# Designing a minibinder against a bacterial phosphatidylinositol kinase

Target, a bacterial phosphatidylinositol kinase: MPTDAPAPPDPATGDGAPSPFRARGPIDDATAVEVLAAGRLEVLGRMPWTSNATFLVDVTPPDDGPLPLIQGVYKPGRGERPLHDFPPGLYRREAAAWELANLLGWGLVPPTIVRDGPFGEGSVQLYVPCDYEEHYFTLHHDPDRVADLRRLAAFDLVANNADRKAGHVLAGLDGHLWAIDNALCFHHQFKVRTVVWDFAGDPLGDDLAGDLGRLLSDGLSDGLADLLDPFERDAVVTRARAVLDAGELPADPSGRRVPWPLV

Starting binder: RRRRRGDDDDDYFDRMWKLVKALKKLMEKYGIDPDDKEAFKKAIKELEESGNEEEAEILKKFLRYADYIPLPIIDTPEEIEEWLDRR

Predicted complex (target, then binder):
């Protein structure tokens, strides 16, 4: 941001300045959602090259409970750049991605909610410590990650993710696989662009088929449905049915349904 | 391939913070606008051509991974508001 640092370097950022990054213990999704929803946000940092304004925040829980302080990734709707193909409110799609992953039981997306923040309504997603040197292309050959990567392949199809870059696949420091930057999901027209094609044509398997079957039988959760319009809701169900009916992980015969750049 | 062990979390965050501080010093030293990704790439190329490999590597690390590694906020709230309004 060329606010053109209007002052000389601040001594508070020198060698003695405290780190804005905070280690935390393990946290489950329900606890994270509670803190994200109730906590006071304080902006600590900004990711410099994101298309939509993206901030690191402290999320301080109410004093009267056992909830931990956590950090979040805050994307205010106000900071979005307009897109030709998507309406404003991309931050709602970030939360919808978490709602879909949660509904499927896949745990691929860090907990993400919509709430008010210092720069208006936006999404706040649990910040997950990760090995930033890893991404899909460094991870996809690991046999210990095959189950999660197959879920991600299906997820990108069902969510209609138009921009799954390799750098959106994170290796958490605890071994958890995370998928972030889900803002370009849930368009009612098919727009999939993903790097996750290494499992194309593989049999779906009982676990994925069971999960998709349960989604189709139970329908969308209120949390997911409330974030989508009726056409977007119908399209999620249609894509999930198509994957289940095909019995195999999706393929792209054209070879052109990839994001640019790939990483 | 082995994931990093969880008992290394504090060491990881210390290393990340050192990287962020080193990056900030380099951006100030060479007048690199952190919001202009192309100027950043140009600076890397110039540093490599002048034999400043260690500095170039610091910038290349951040270029590869910056979508999830924040720069600390030093702007006033008013400056952030103006930046948001200009986007």

All structures here are computed models, and every binding outcome is predicted from them rather than measured.

## Mutant 1

Q: What follows from the binder's loop substitutions Asp35Glu and Ile74Arg, with Ile80Pro in helix 4?

A: Predicted binding is weaker, so the parent sequence stays. Glu35 preserves the salt bridge to target Arg46, but Arg74 brings a like charge near that arginine. Pro80 loses target Phe55, and the pose shifts. Repulsion and a proline-strained helix are both plausible causes.

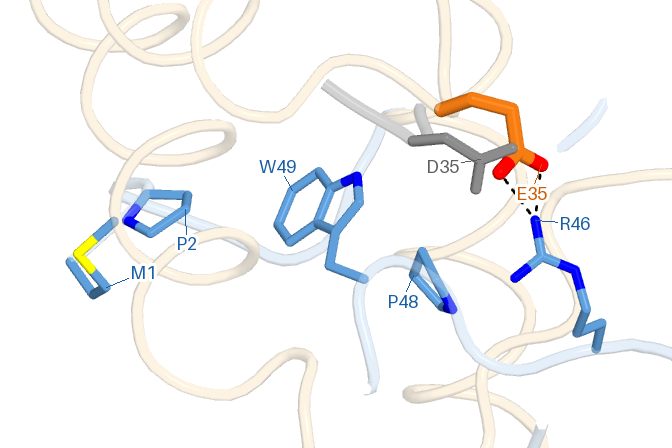
Asp35Glu near target Arg46, Pro48 and Trp49, with the old side chain gray, the new orange and target residues blue. Each close-up shows one of several predicted models, with close polar atoms joined by dashes; the discussion ignores those that don't recur across predictions.

## Mutant 2

Q: How do Val20Leu in helix 1 and Pro34Ala in a loop fare?

A: The mutant ranks about level and is set aside. Leu20 still meets target Phe21. Ala34 keeps the hydrogen bond to target Trp49, which uses the binder's backbone and so needs no proline.

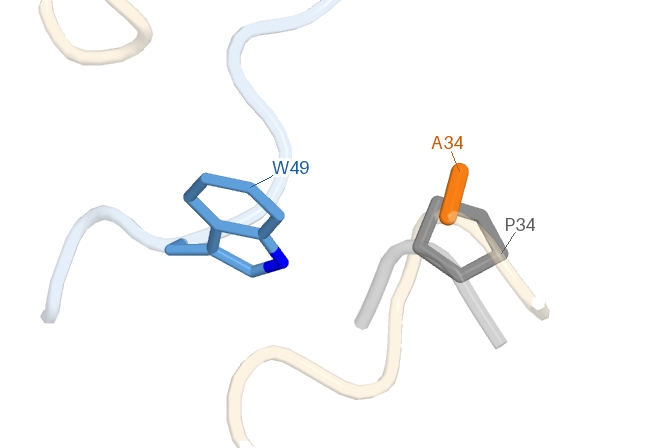
Pro34Ala beside target Trp49.

## Mutant 3

Q: What about N-terminal Arg1Lys, Leu63Val in helix 3 and Glu81Val in helix 4?

A: Predicted affinity hardly changes, and none is kept. Lys1 stays free, and Val63 still touches target Trp49. Val81 forfeits the salt bridge to target Arg78, suggesting that this bridge is dispensable, although the pose also moves.

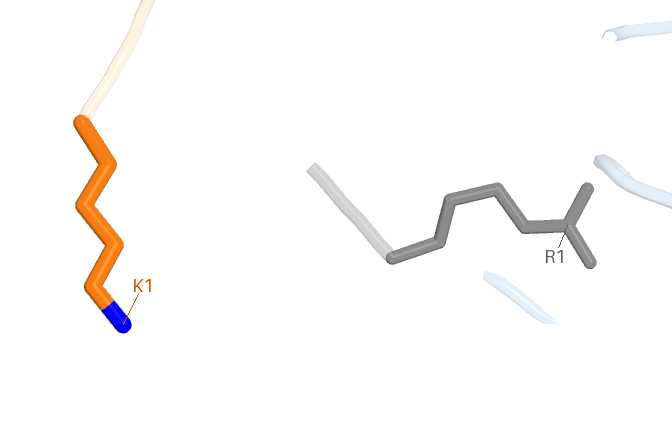
Arg1Lys, with the old binder overlaid on the new pose and no target residue close enough to draw.

## Mutant 4

Q: What happens with Pro34Ile and Asp36Ile, in the loop before helix 2?

A: The mutant ranks far lower and is dropped. Previously, Pro34 hydrogen-bonded to target Trp49, which Asp36 only grazed. No reliable pose emerges now, so distortion of the loop by two branched, hydrophobic side chains is only a guess.

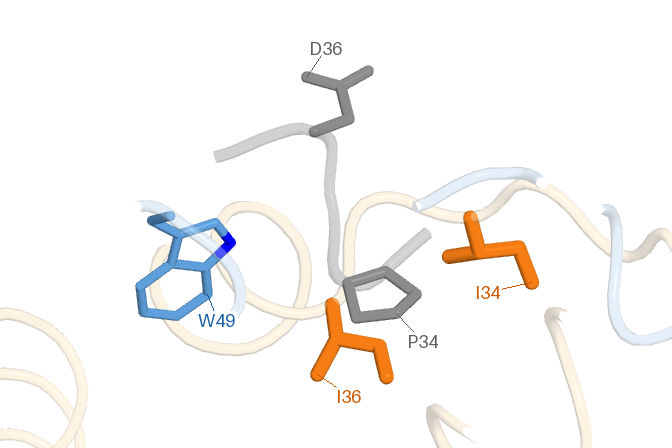
Pro34Ile and Asp36Ile overlaid on the earlier pose, beside target Trp49.

## Mutant 5

Q: Do Arg1Asp and Tyr68His, the latter in the loop after helix 3, alter the prediction?

A: Scarcely, and the parent sequence remains. Asp1 finds no lasting partner. His68 trades tyrosine's largely hydrophobic site, including target Tyr127, Val128, Leu170 and Ile180, for target Gly167 and His168. A new salt bridge from binder Asp75 to target Arg46 may compensate.

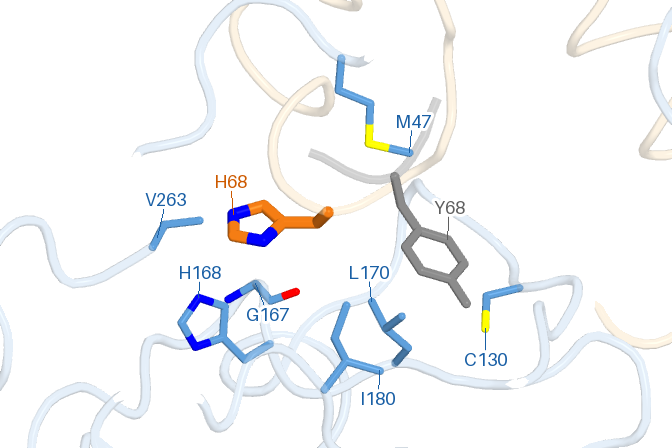
Tyr68His among target Gly167, His168, Leu170 and Ile180.

## Mutant 6

Q: What comes of Asp10Glu and Tyr12Met in helix 1?

A: Predicted affinity increases, and this becomes the parent sequence. The longer Glu10 rests against target Ala23, which aspartate hardly reached. Met12 gives up a hydrogen bond to target Cys130's backbone but retains target Tyr132 and Leu173. Binder Asp9 also gains target Pro129, so the pair may seat the helix better.

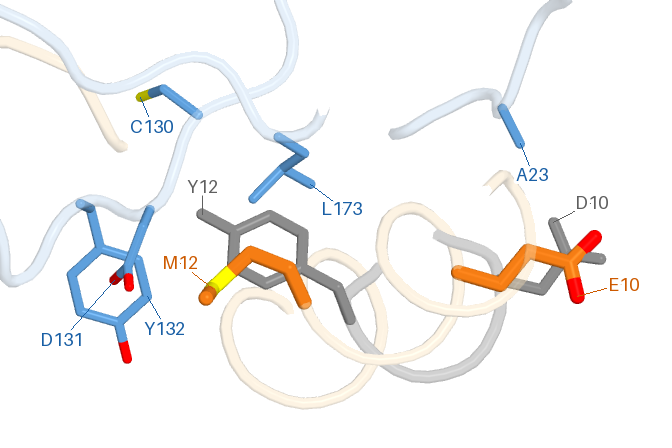
Tyr12Met and Asp10Glu with target Ala23, Cys130, Tyr132 and Leu173.

## Mutant 7

Q: How does the loop after helix 3 respond to Ile69Phe and Pro72Trp?

A: Predicted binding holds steady, and the mutant is not retained. Phe69 adds target Cys130 to Tyr132. Where proline met only target Thr13, Trp72 spreads across target Phe21, Met47, Leu56 and their neighbours. Binder Tyr68 loses contacts, however, perhaps cancelling the gain.

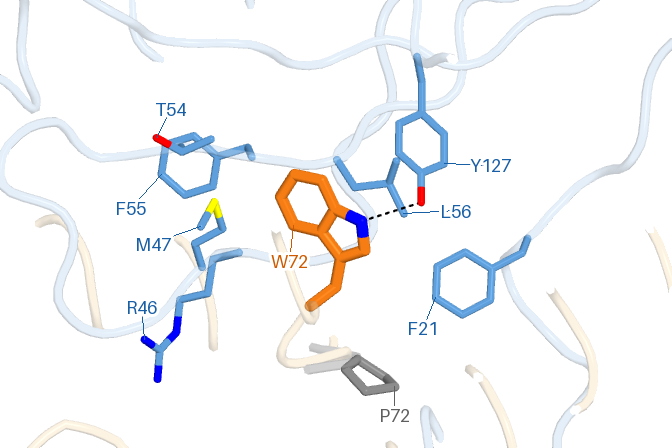
Pro72Trp near target Phe21, Met47, Leu56 and Tyr127, with the old binder overlaid on the new pose.

## Mutant 8

Q: Where do the loop substitutions Arg4Met and Pro70Ala leave the design?

A: At much the same rank, so neither carries forward. Met4 releases target Leu173, and Ala70 leaves target Phe21, Met47 and Leu56 for Tyr132. Binder Ile69 takes over part of the vacated hydrophobic patch, which may cushion the loss.

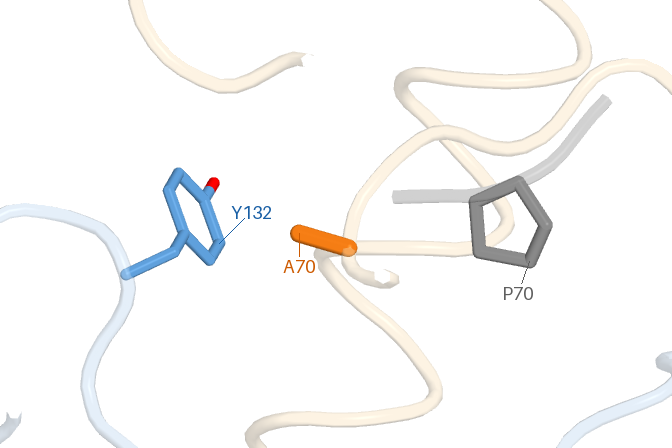
Pro70Ala beside target Tyr132, with the old binder overlaid on the new pose.

## Mutant 9

Q: What results from Tyr65His in helix 3, Pro72Trp in the following loop and C-terminal Arg87Phe?

A: The modelled interaction gets stronger, and all three join the parent sequence. Tyr65 lay against target Tyr132 and Glu133, whereas His65 hydrogen-bonds to the backbone of target Tyr132, Glu134 and Gly167. Trp72 covers the hydrophobic target residues Pro20, Phe21 and Leu56. Phe87 sacrifices arginine's hydrogen bonds but replaces a like-charge encounter with target Arg81 by packing. Any of these could contribute, though Trp72 brought no net gain alongside Phe69.

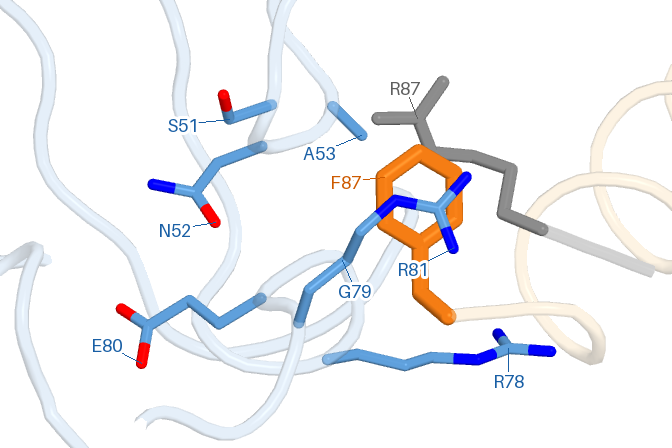
Arg87Phe near target Ala53, Gly79 and Arg81.

## Mutant 10

Q: What do Phe40Val in helix 2 and Asp67Glu just after helix 3 do?

A: They leave predicted affinity about unchanged and are not adopted. The smaller Val40 almost loses target Trp49, apparently at little cost. Glu67 keeps both the hydrogen bond to target His168 and the like charge near target Asp181.

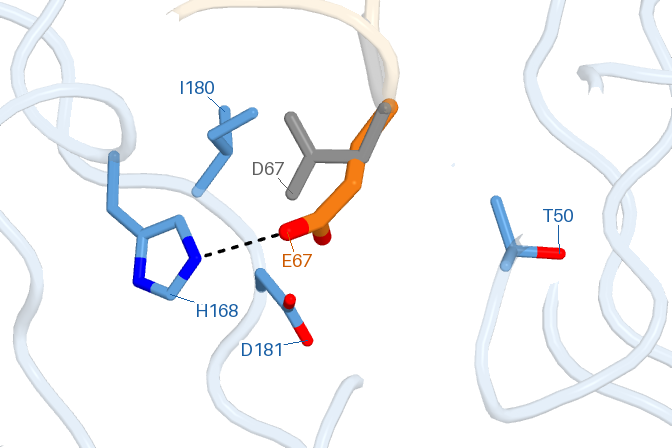
Asp67Glu near target His168 and Asp181.

## Mutant 11

Q: How do Glu10Asp and Phe13Arg in helix 1 fare with Glu82Asn in helix 4?

A: This is a far poorer predicted binder, with no dependable pose, and it is discarded. Phe13 had nestled among target Phe21, Tyr127, Val128 and Pro129, where a charge would be costly to bury. Arg13 is the likeliest cause, since Asp10 was tolerated earlier and Glu82 had no stable target contact.

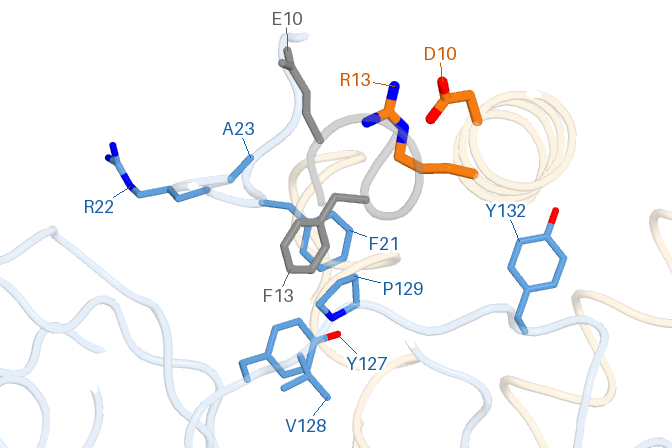
Phe13Arg and Glu10Asp overlaid on the earlier pose, near target Phe21, Ala23, Tyr127 and Pro129.

## Mutant 12

Q: What is the effect of the loop substitutions Arg2Lys and Ile73Val?

A: The ranking is similar, and the parent sequence stands. Position 2 remains off the interface. The shorter Val73 only brushes target Arg46, suggesting that isoleucine's contact there adds little.

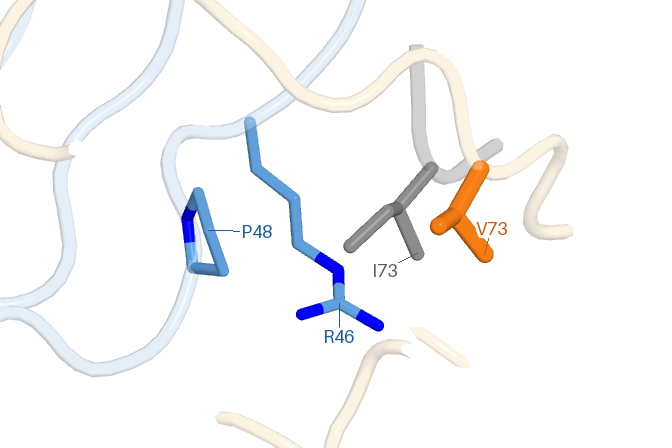
Ile73Val beside target Arg46 and Pro48.

## Mutant 13

Q: What if Met16Phe and Leu19Ala in helix 1 accompany C-terminal Phe87Asp?

A: Predicted affinity decreases sharply, and the mutant is rejected. The rigid Phe16 keeps target Phe21 and gains Tyr132, but loses methionine's reach to target Tyr127, Pro129 and Cys130. Ala19 no longer touches target Tyr132. Asp87 disengages, although its charge might seem suited to target Arg81. Lost packing at either end could be responsible.

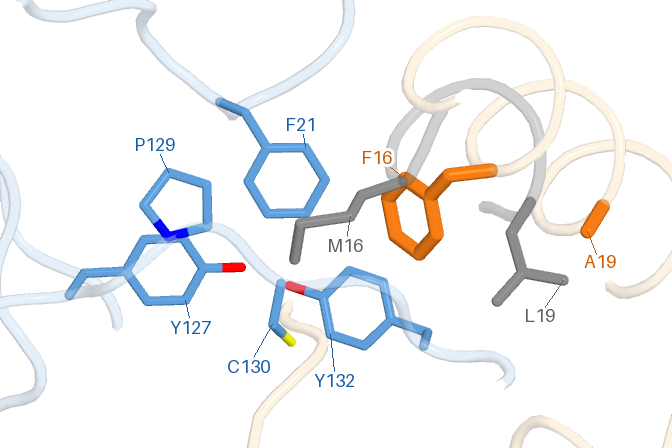
Met16Phe and Leu19Ala with target Phe21, Tyr127, Pro129, Cys130 and Tyr132.

## Mutant 14

Q: How do Phe13Tyr in helix 1, Tyr68Met in the loop and Trp83Gln in helix 4 combine?

A: The mutant ranks lower and is not kept. Tyr13 loses target Arg22 and Val128. Met68 preserves the packing but lacks tyrosine's hydrogen bond to the target Val128 backbone. Gln83 hydrogen-bonds to target Arg46 instead of covering it, Ala53 and Phe55 with a ring. Each loss may play a part.

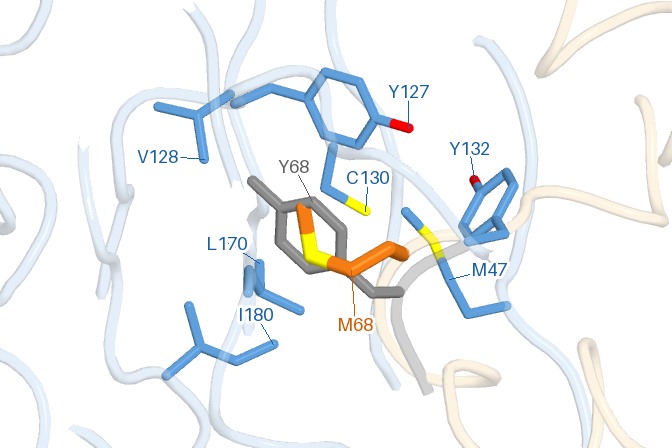
Tyr68Met among target Tyr127, Val128, Leu170 and Ile180.

## Mutant 15

Q: What happens with N-terminal Arg1Met and Trp83Tyr in helix 4?

A: Predicted binding is stronger, giving a new parent sequence. Tyr83 meets target Arg46, Ala53 and Phe55 just as tryptophan did, while Met1 merely grazes target Glu134. The contacts do not explain the gain.

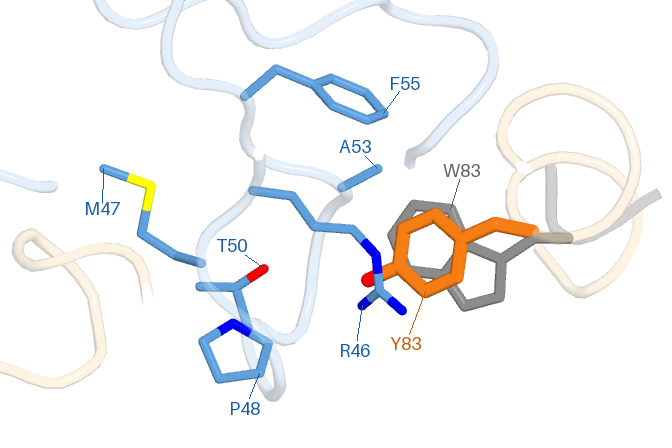
Trp83Tyr against target Arg46, Ala53 and Phe55.

## Mutant 16

Q: What follows from Asp9Val in helix 1 and Tyr68Thr in the loop after helix 3?

A: The modelled interaction gets much weaker, so the parent sequence stays. Val9 adds packing but loses hydrogen bonds to the backbone of target Arg24 and Gly25. The short Thr68 retains only its backbone bond to target Tyr127, vacating the hydrophobic site. His68 left that site without penalty but found other contacts, so uncompensated loss may matter here, as may Val9.

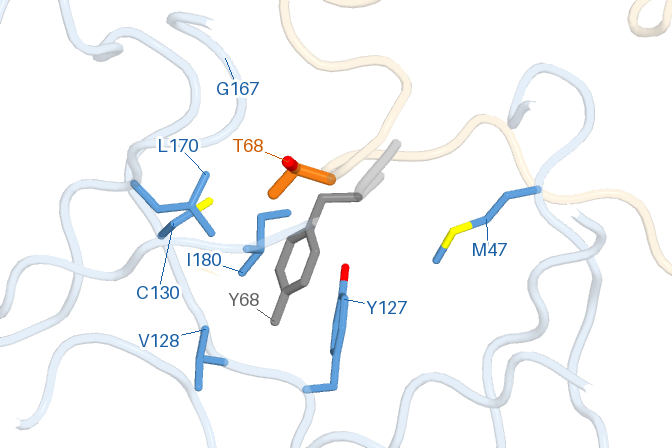
Tyr68Thr near target Tyr127, Val128, Leu170 and Ile180.

## What this target wants

Mutant 15 is the best design and ranks far higher than the start. It carries Arg1Met, Asp10Glu, Tyr12Met, Tyr65His, Pro72Trp, Trp83Tyr and Arg87Phe.

Final binder: MRRRRGDDDEDMFDRMWKLVKALKKLMEKYGIDPDDKEAFKKAIKELEESGNEEEAEILKKFLRHADYIPLWIIDTPEEIEEYLDRF

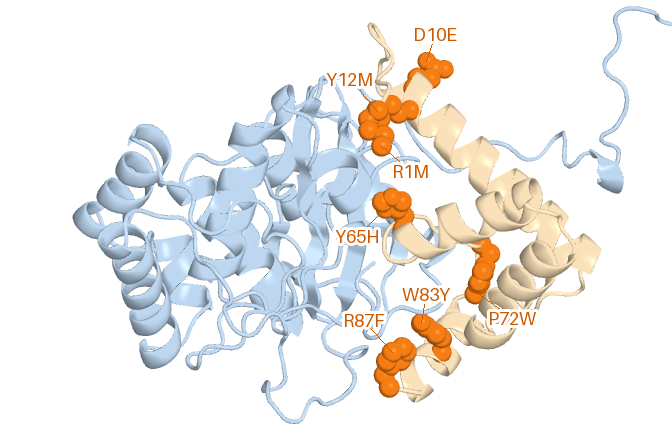
The final complex, with the target pale blue, the binder pale orange and side chains differing from the start as orange spheres.

In helix 1, the predictions favor flexible methionines at 12 and 16 and aromatic Phe13 and Trp17, covering target Phe21 and the stretch around Pro129. Beside them, binder Asp9 bonds to the target backbone and Glu10 reaches target Ala23.

Further along, they favor a backbone hydrogen bond from position 34 and hydrophobic residues at 62 and 63 around target Trp49, a hydrogen-bonding histidine at 65, and a ring at 68. Near the C-terminus, binder Ile80, Tyr83 and Leu84 cover target Phe55, while Phe87 lies against target Arg81.

The predictions disfavor mutants with charge at 13, paired isoleucines at 34 and 36, proline in helix 4 with extra positive charge near target Arg46, or small or polar replacements that shed packing at 19, 68, 83 or 87 without compensation. Because substitutions came in groups, each single-position preference remains an inference.